# Designing a minibinder against a peptidase M41 domain-containing protein

The target was a peptidase M41 domain-containing protein from unclassified Chloroflexota.

Target sequence: MPAAFHEAAHAVVAVLLGLGARAELHDDAPGCGATEIDAPEGPAGTGRLLVALVAGSEGEGRLLGGPRRWRVSMEDARAIVRLTGGLSDETAHEIWKAKASAERIVREPRVWSAIEAVAADLQRTSRVEHDAVRRAVLDAGLEPSPEAWPG

Starting binder sequence: LKAGSGSDSEDDEEFPEAMREYVKKKIAKIRAMPPEDKKEKKRQLNQLILFVEHFGPDDPEIDRELEDLAEELR

Folding the sequences together gives this model.
Amino acid sequence: MPAAFHEAAHAVVAVLLGLGARAELHDDAPGCGATEIDAPEGPAGTGRLLVALVAGSEGEGRLLGGPRRWRVSMEDARAIVRLTGGLSDETAHEIWKAKASAERIVREPRVWSAIEAVAADLQRTSRVEHDAVRRAVLDAGLEPSPEAWPG
Amino acid sequence: LKAGSGSDSEDDEEFPEAMREYVKKKIAKIRAMPPEDKKEKKRQLNQLILFVEHFGPDDPEIDRELEDLAEELR
């Protein structure tokens, strides 16, 4: 259950921000999953990717509740560090900004509805492709928009 | 780019090190600040504690270092 929401949050937020994404749950490793997000071009796309990377733990945290256990996963931390090229005061600031954005986005009722729909699909089929994620976003009444990116 | 949930193999043990190194360096920088800057030291420490809660690996040594520094600045 929590893994499905973790991956669904990654995928939905990525698609909402104009990135391609697909997600899966690992049949042979309960509680594990992965989301593959297409690499964007340019610095504005990098920031959107960072938001999507933080969104997994934000979605899982919203599902489980509790204010102090919303830690990024090890896999997400690896991806974040790889994307930022390391940790400094500057990149830590960008990560913190991305957390604020992801938290706000996953708490939007229509976004959460899309996350719930994708999580349900993941639990049923173990995998959702980009088009299925995009359909869930559109069915929730959302419009994928790079303009949600705070440039 | 691959994101995910759950634990993975031995390869993951080396990647959290960048987070640990950053946190340890920030602790040292805060300790090195002048004693008369106590208000700013507290502010930076509180920000670092929140950062560790969300992005740091679960590491009892770092937790102890943060608690020790918080007590020093009380």
């Amino acid at each position: 259950m929590p893994a499905a929401f973790h991956e669904a949050a990654h995928a939905v937020v990525a698609v909402l921000l104009g990135l391609g994404a697909r997600a899966e749950l690992h049949d042979d490793a309960p509680g594990c999953g992965a989301t593959e997000i297409d690499a964007p071009e340019g610095p504005a796309g990098t920031g959107r990717l960072l938001v999507a990377l933080v969104a997994g733990s934000e979605g899982e945290g919203r599902l489980l509740g509790g204010p102090r256990r919303w830690r990024v996963s090890m896999e997400d931390a690896r991806a974040i560090v790889r994307l930022t090229g390391g940790l400094s005061d500057e990149t830590a600031h960008e990560i913190w900004k991305a957390k604020a954005s992801a938290e706000r986005i996953v708490r939007e009722p229509r976004v959460w509805s899309a996350i719930e729909a994708v999580a349900a699909d993941l639990q049923r089929t173990s995998r959702v492709e980009h088009d299925a994620v995009r359909r869930a976003v559109l069915d929730a009444g959302l419009e994928p928009s790079p303009e949600a990116w705070p440039g | 780019l691959k994101a995910g949930s759950g634990s993975d193999s031995e390869d993951d043990e080396e990647f959290p090190e960048a987070m640990r190194e950053y946190v340890k360096k920030k602790i040292a920088k805060i300790r090195a600040m002048p004693p008369e800057d106590k208000k700013e030291k507290k502010r930076q420490l509180n920000q670092l504690i929140l950062f560790v809660e969300h992005f740091g690996p679960d590491d009892p040594e770092i937790d102890r270092e943060l608690e020790d520094l918080a007590e020093e600045l009380r």

All structures and binding effects described here were predicted by computation, not measured.

## The second helix and the N-terminal strand

Round 1 made the mutation F55L in the binder's second helix, where F55 lay against the target's V72, I95, W96 and K99. The variant was predicted to bind worse than its parent, the best design so far. Leucine kept V72 and I95 but lost W96 and K99, and binder G56 lost its backbone hydrogen bond to target R71. The short, branched side chain probably covered this hydrophobic patch too poorly.

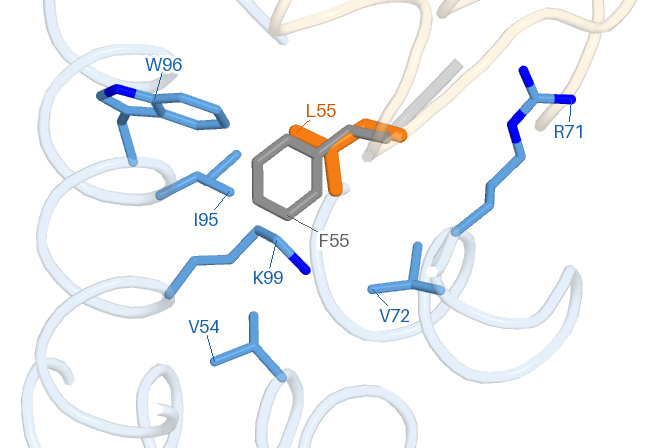
F55L beside V72, I95, W96 and K99, with the old side chain gray, the new one orange and target residues blue. The close-ups each come from a single predicted structure, whose polar contacts are dashed; the text goes by what most predictions agree on, which may be fewer bonds.

Round 2 tested L1W. In the binder's strand, L1 paired its backbone with target I37 and touched L49, L53 and A79. The predicted effect was neutral, so the parent stayed. Tryptophan gave up L53 but reached A39, R82 and L83 and added a backbone hydrogen bond to E36, while binder K2 left target A34. Gains and losses apparently balanced.

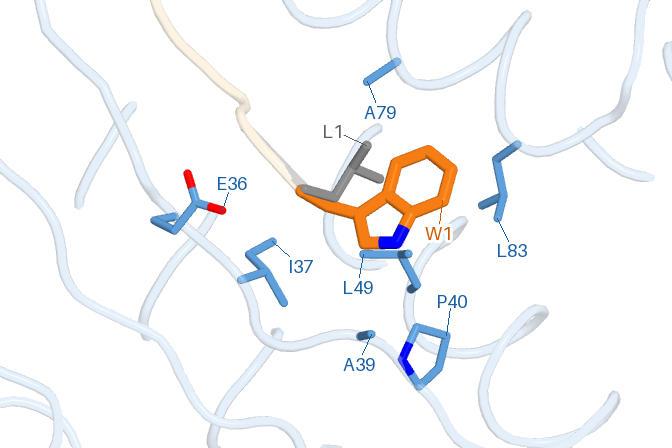
L1W among target E36, I37, L49, A79 and L83.

Round 3 introduced P16M in the first helix, where proline rested on target M74. This was predicted to destabilize the complex. Methionine still touched M74, and the bond from binder G56 to target R71 disappeared. The contacts explained little, though proline's rigidity may have helped shape the start of the helix.

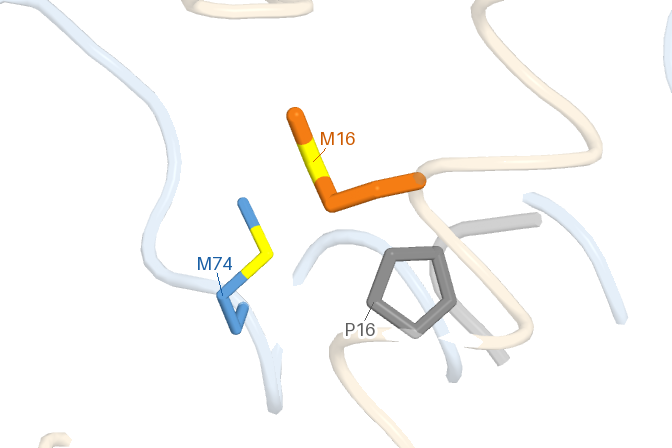
P16M next to target M74.

In round 4 the mutation was S5Y. Binder S5 touched target H6 and hydrogen-bonded to E7 and G33. Predicted binding was essentially unchanged, and the parent was kept. Yet the binder shifted, tyrosine found no lasting contact, and binder L1 lost its pairing with target I37. The contacts did not explain why this cost so little.

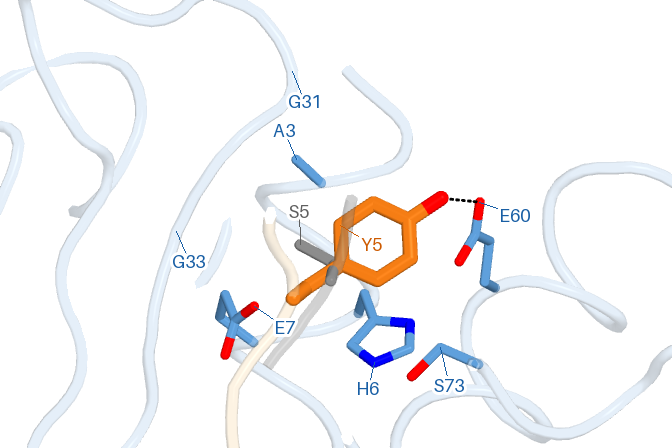
S5Y with target H6, E7, G33 and E60.

Round 5 combined K2Q/P57I. Binder K2 lay on target A34, and P57, in the loop after the second helix, grazed R71. The pair was predicted to bind worse. Neither new residue held a contact, and binder F51, F55 and G56 lost target A92, K99 and R71, respectively. Removing proline may have loosened that region, but the two mutations were not separated.

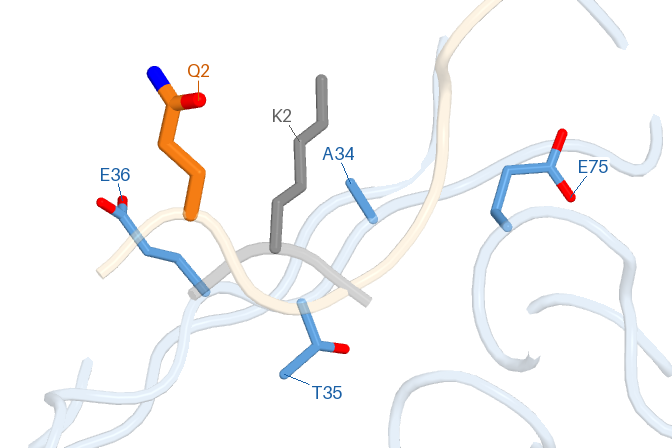
K2Q near target A34, T35, E36 and E75.

## The helices and their adjoining loops

Round 6 made Q47E/L50R in the second helix. Binder Q47 had no regular partner, while L50 touched target W96. The combination was predicted to stabilize the complex and became the parent. R50 stayed on W96, and E47 just brushed it. Arginine can lay its positive charge against an aromatic ring, and a glutamate one turn away could steady it. Either mutation might have supplied the gain.

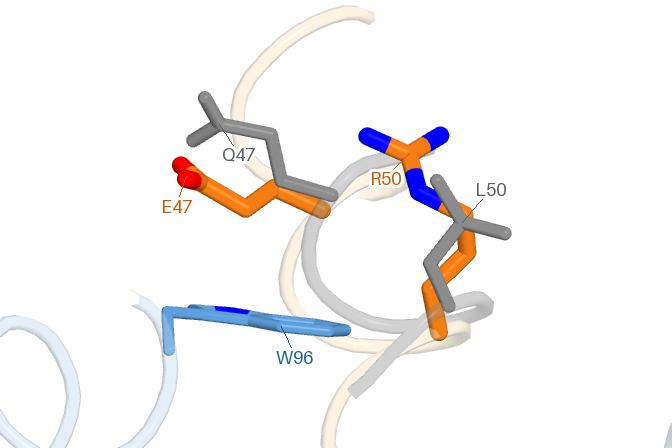
Q47E/L50R beside target W96.

Round 7 tried Y22V in the first helix. Binder Y22 covered target L87, S88, D89 and A92 and hydrogen-bonded to D89. The predicted effect was strongly negative. No reliable binding arrangement emerged. Valine has neither tyrosine's reach nor its hydroxyl, so it probably removed an anchor that served both the nonpolar and the acidic parts of this surface.

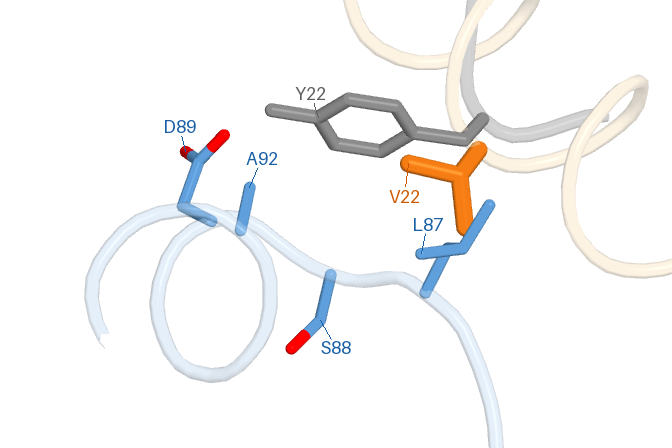
Y22V, laid onto the parent's pose, with target L87, S88, D89 and A92.

Round 8 examined G56L, just past the second helix, where the glycine backbone hydrogen-bonded to target R71. The variant was predicted to bind much worse. Leucine only skimmed R71, and binder V52 also lost its backbone bond to that residue. Glycine can adopt backbone angles that strain other residues, and this turn may have needed them.

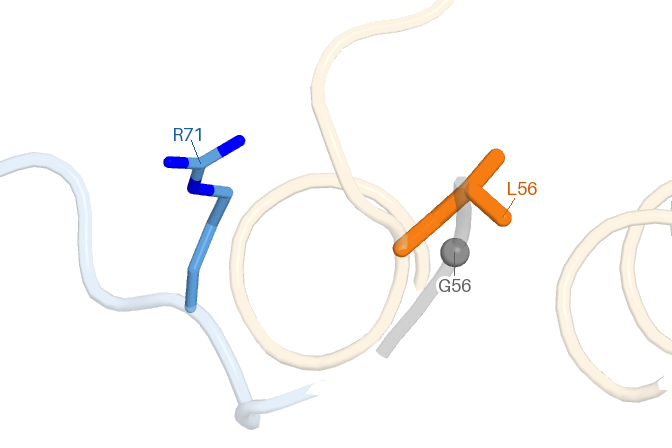
G56L next to target R71.

Round 9 paired G6Q/F55E. Binder G6 lightly touched target G31 and C32, and F55 occupied the patch of V72, I95, W96 and K99. Together they were predicted to destabilize the complex severely. The binder could not be placed with confidence. Burying a carboxylate among hydrophobic groups is costly, which made F55E a plausible cause, although G6Q could have contributed.

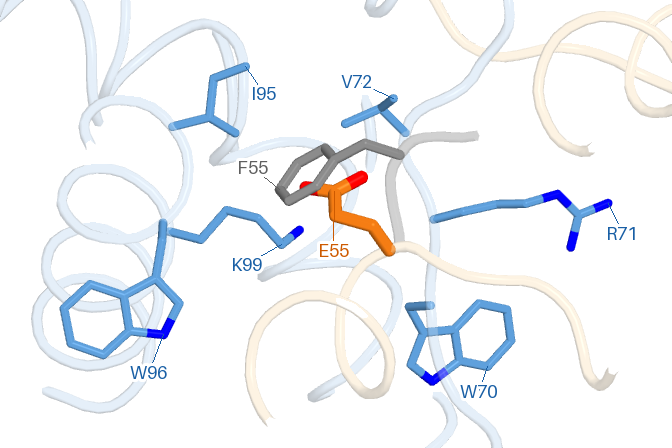
F55E with target V72, I95, W96 and K99.

Round 10 tested S5T/F55W, replacing the serine that met target H6, E7 and G33 and the phenylalanine on V72, I95, W96 and K99. The predicted effect was negative. Threonine reproduced serine's contacts, though binder G4 lost a backbone bond to target H6. Tryptophan no longer touched W96. Its larger ring may have fitted poorly, but neither mutation was tested alone.

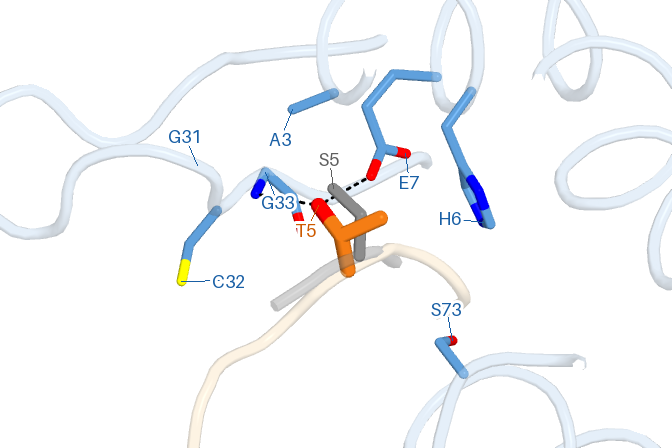
S5T among target H6, E7, G31 and G33.

Round 11 made F55M, again changing the ring that lay on target V72, I95, W96 and K99. This design was predicted to bind better and was carried forward as the parent. Methionine kept I95 and exchanged the other partners for A77 and I80. Its slender, flexible chain apparently entered a recess that rings and branched leucine had not reached. The gain came despite the loss of the backbone bonds from binder V52 and G56 to target R71, so those bonds seemed dispensable.

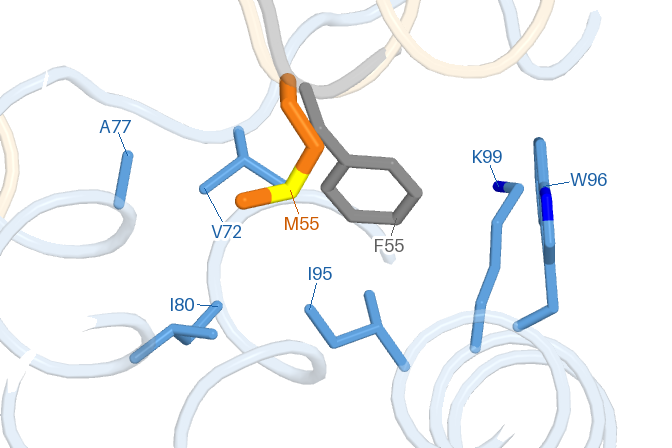
F55M with target V72, A77, I80, I95 and W96.

Round 12 introduced F51Y/P57I. In the new parent, binder F51 sat against target L87, A92, I95 and W96, and P57 rested on M74. A large destabilization was predicted. The variant had no dependable pose. Tyrosine may have pushed a hydroxyl into a nonpolar site, or isoleucine may have disturbed the loop, and this round could not distinguish the two.

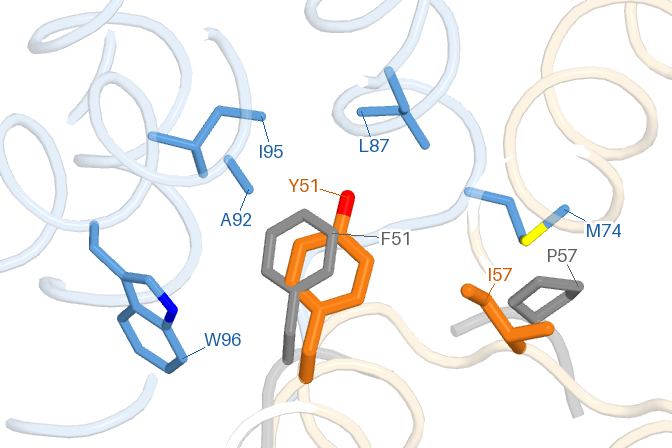
F51Y/P57I, laid onto the parent's pose, with target M74, L87, A92, I95 and W96.

## The strand and the helical face

Round 13 changed the strand with G4P/S5T. The backbone of binder G4 hydrogen-bonded to target H6, S73 and D76, and S5 engaged H6, E7 and G33. The predicted effect was negligible, leaving the parent in place. Both new residues lacked stable contacts, and binder L1, A3 and D12 lost target A79, H10 and R78, respectively. Proline has no backbone NH to donate, which could explain the disruption but not the unchanged outcome. As with S5Y, the helices may have sustained the modelled binding.

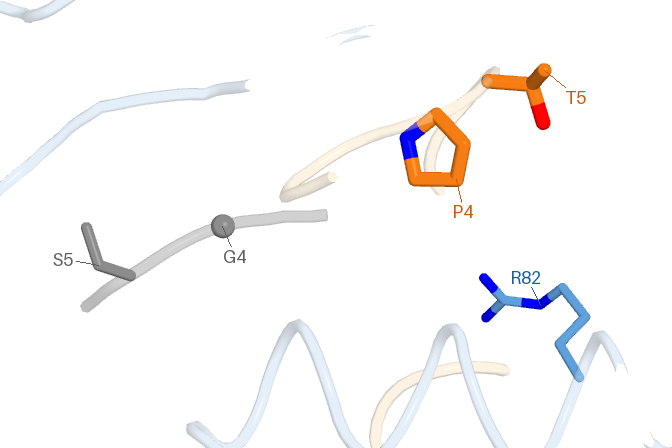
G4P/S5T near target R82, with the old binder laid onto the new pose.

Round 14 combined R50K/M55W. Binder R50 lay on target W96, and M55 reached A77, I80 and I95. The variant was predicted to bind far worse. Lysine hardly touched W96, while tryptophan lost A77 and met target V54 and V72. Binder F51 also lost target L87 and I95, and Y22 no longer packed against D89. A bulky ring may have wedged the helices away, with weaker coverage of W96 possibly adding to the cost.

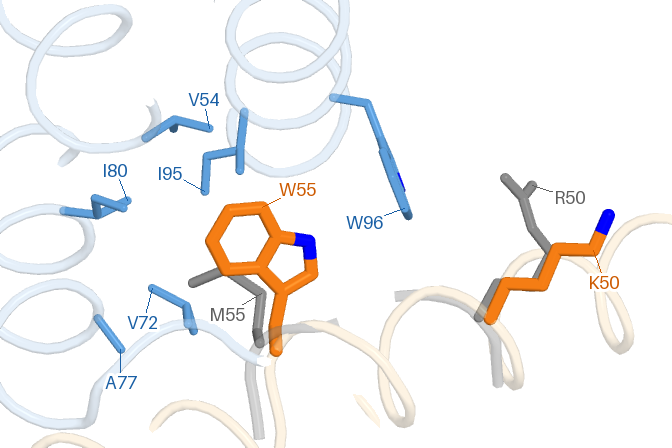
R50K/M55W with target V72, A77, I80, I95 and W96.

Round 15 made K2E/A18V. Binder K2 touched target A34, and A18, in the first helix, had marginal contact with V81 and L87. The predicted effect was sharply negative. E2 kept A34 but brought its negative charge close to target E75, and V18 pressed on G86 and L87. Binder E14 lost its salt bridge to target R82, Y22 its packing on D89, and P57 its contact with M74. Repulsion, crowding or both could have been responsible.

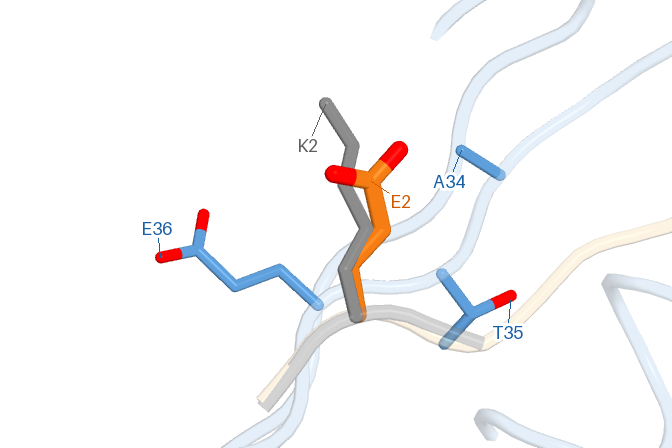
K2E beside target A34, T35 and E36.

Round 16 tried E47S/F51W. Binder E47 had no persistent target contact, whereas F51 lay among L87, A92, I95 and W96. The pair was predicted to destabilize the complex greatly. S47 touched nothing consistently. Tryptophan hydrogen-bonded to the backbone of A92 but lost I95, and binder M55, D12 and E14 lost target A77, R78 and R82, respectively. New contacts from binder P16 and G56 did not compensate. The larger ring may have displaced the helices, and serine may have withdrawn support from binder R50.

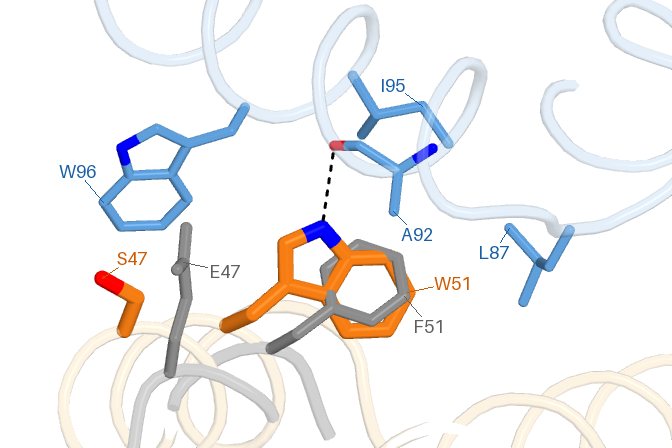
E47S/F51W with target L87, A92, I95 and W96.

## The loops and the area around target E60

Round 17 tested P57V, replacing the loop proline that rested on target M74. Much worse binding was predicted. Valine made no lasting contact, binder E53 lost a backbone bond to target R71, and M55 lost I95. Proline probably held the loop in a shape that seated M55, consistent with the losses in both designs containing P57I.

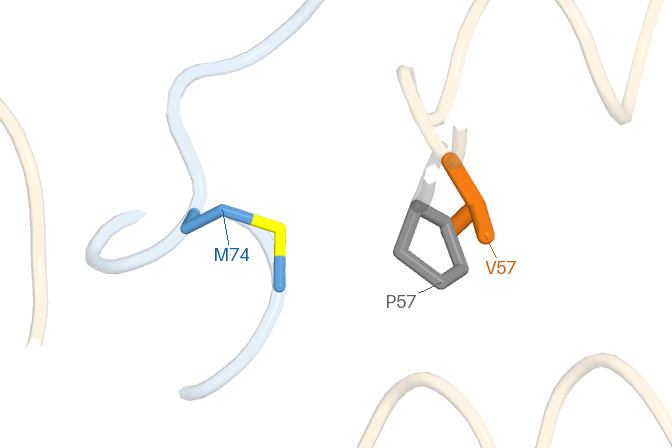
P57V next to target M74.

Round 18 made L1V/S5R. Binder L1 paired with target I37 and touched L49, L53 and A79, while S5 met H6, E7 and G33. The predicted effect was positive, and this design became the parent. Valine kept I37 and L49, shed L53 and A79, and added a backbone bond to E36. Arginine preserved the backbone bonds to E7 and G33, extended along target P2, A3 and H6, hydrogen-bonded to the backbone of G31, and formed a salt bridge with E60. Binder K2 and G4 lost target A34 and H6, respectively. The new charge pair offered a likely explanation, although S5R was never tested without L1V.

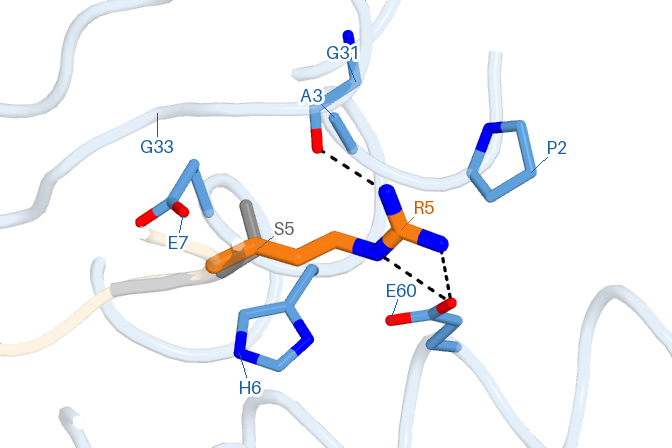
S5R with target P2, A3, H6, E7, G31, G33 and E60.

Round 19 introduced D11A/F15V. Binder D11, in the loop before the first helix, had no regular partner, and F15 covered target M74, A77, R78 and V81. The variant was predicted to bind considerably worse. A11 made no steady contact, and valine lost M74. Binder D8, D12 and E14 came away from target M74, R78 and R82, respectively, while V52 and M55 gained R71 and V72. The ring may have positioned this whole stretch, though losing D11 could also have altered the loop.

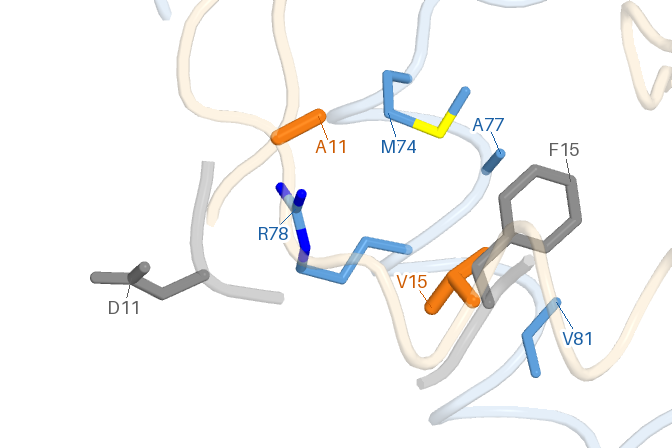
D11A/F15V with target M74, A77, R78 and V81.

## The complete interface

The best design came from round 18 and carried L1V/S5R/Q47E/L50R/F55M. It was predicted to bind far better than the starting design, with a confidently modelled interface.

Final binder sequence: VKAGRGSDSEDDEEFPEAMREYVKKKIAKIRAMPPEDKKEKKRQLNELIRFVEHMGPDDPEIDRELEDLAEELR

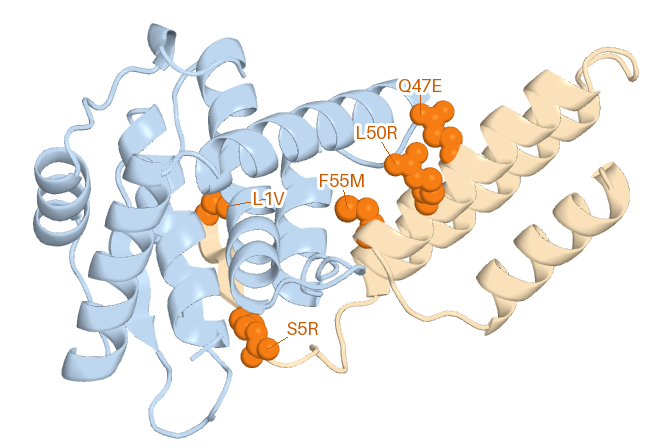
The final complex, with the target pale blue, the binder pale orange and the side chains that differ from the start as orange spheres.

The predictions favored a closely fitted hydrophobic core on the binder's helices. Position 55 did best with flexible methionine, which reached target A77, I80 and I95. Binder Y22 supplied both a ring and a hydrogen bond at target L87 to A92. Phenylalanine appeared to suit binder position 51, against target L87, A92, I95 and W96, and position 15, against M74, A77, R78 and V81, though both were changed only in pairs. Behind the second helix, the predictions favored G56 and P57, probably for loop shape.

Around that core, the favored design matched charges: binder R5 with target E60, D12 and E14 with R82, D12 with R78, K26 and K29 with D89, and D58 with R71. E47 and R50 helped as a pair, although neither held a steady target contact in the final model. The strand paired through its backbone with target G33, T35 and I37, and tolerated more change than the helices.

The predictions argued against shrinking Y22, placing leucine at 55 or 56, or replacing P57. Evidence from paired mutations also cautioned against tryptophan or glutamate at 55, larger rings at 51, a smaller residue at 15, extra bulk at 18 and an acid near target E75.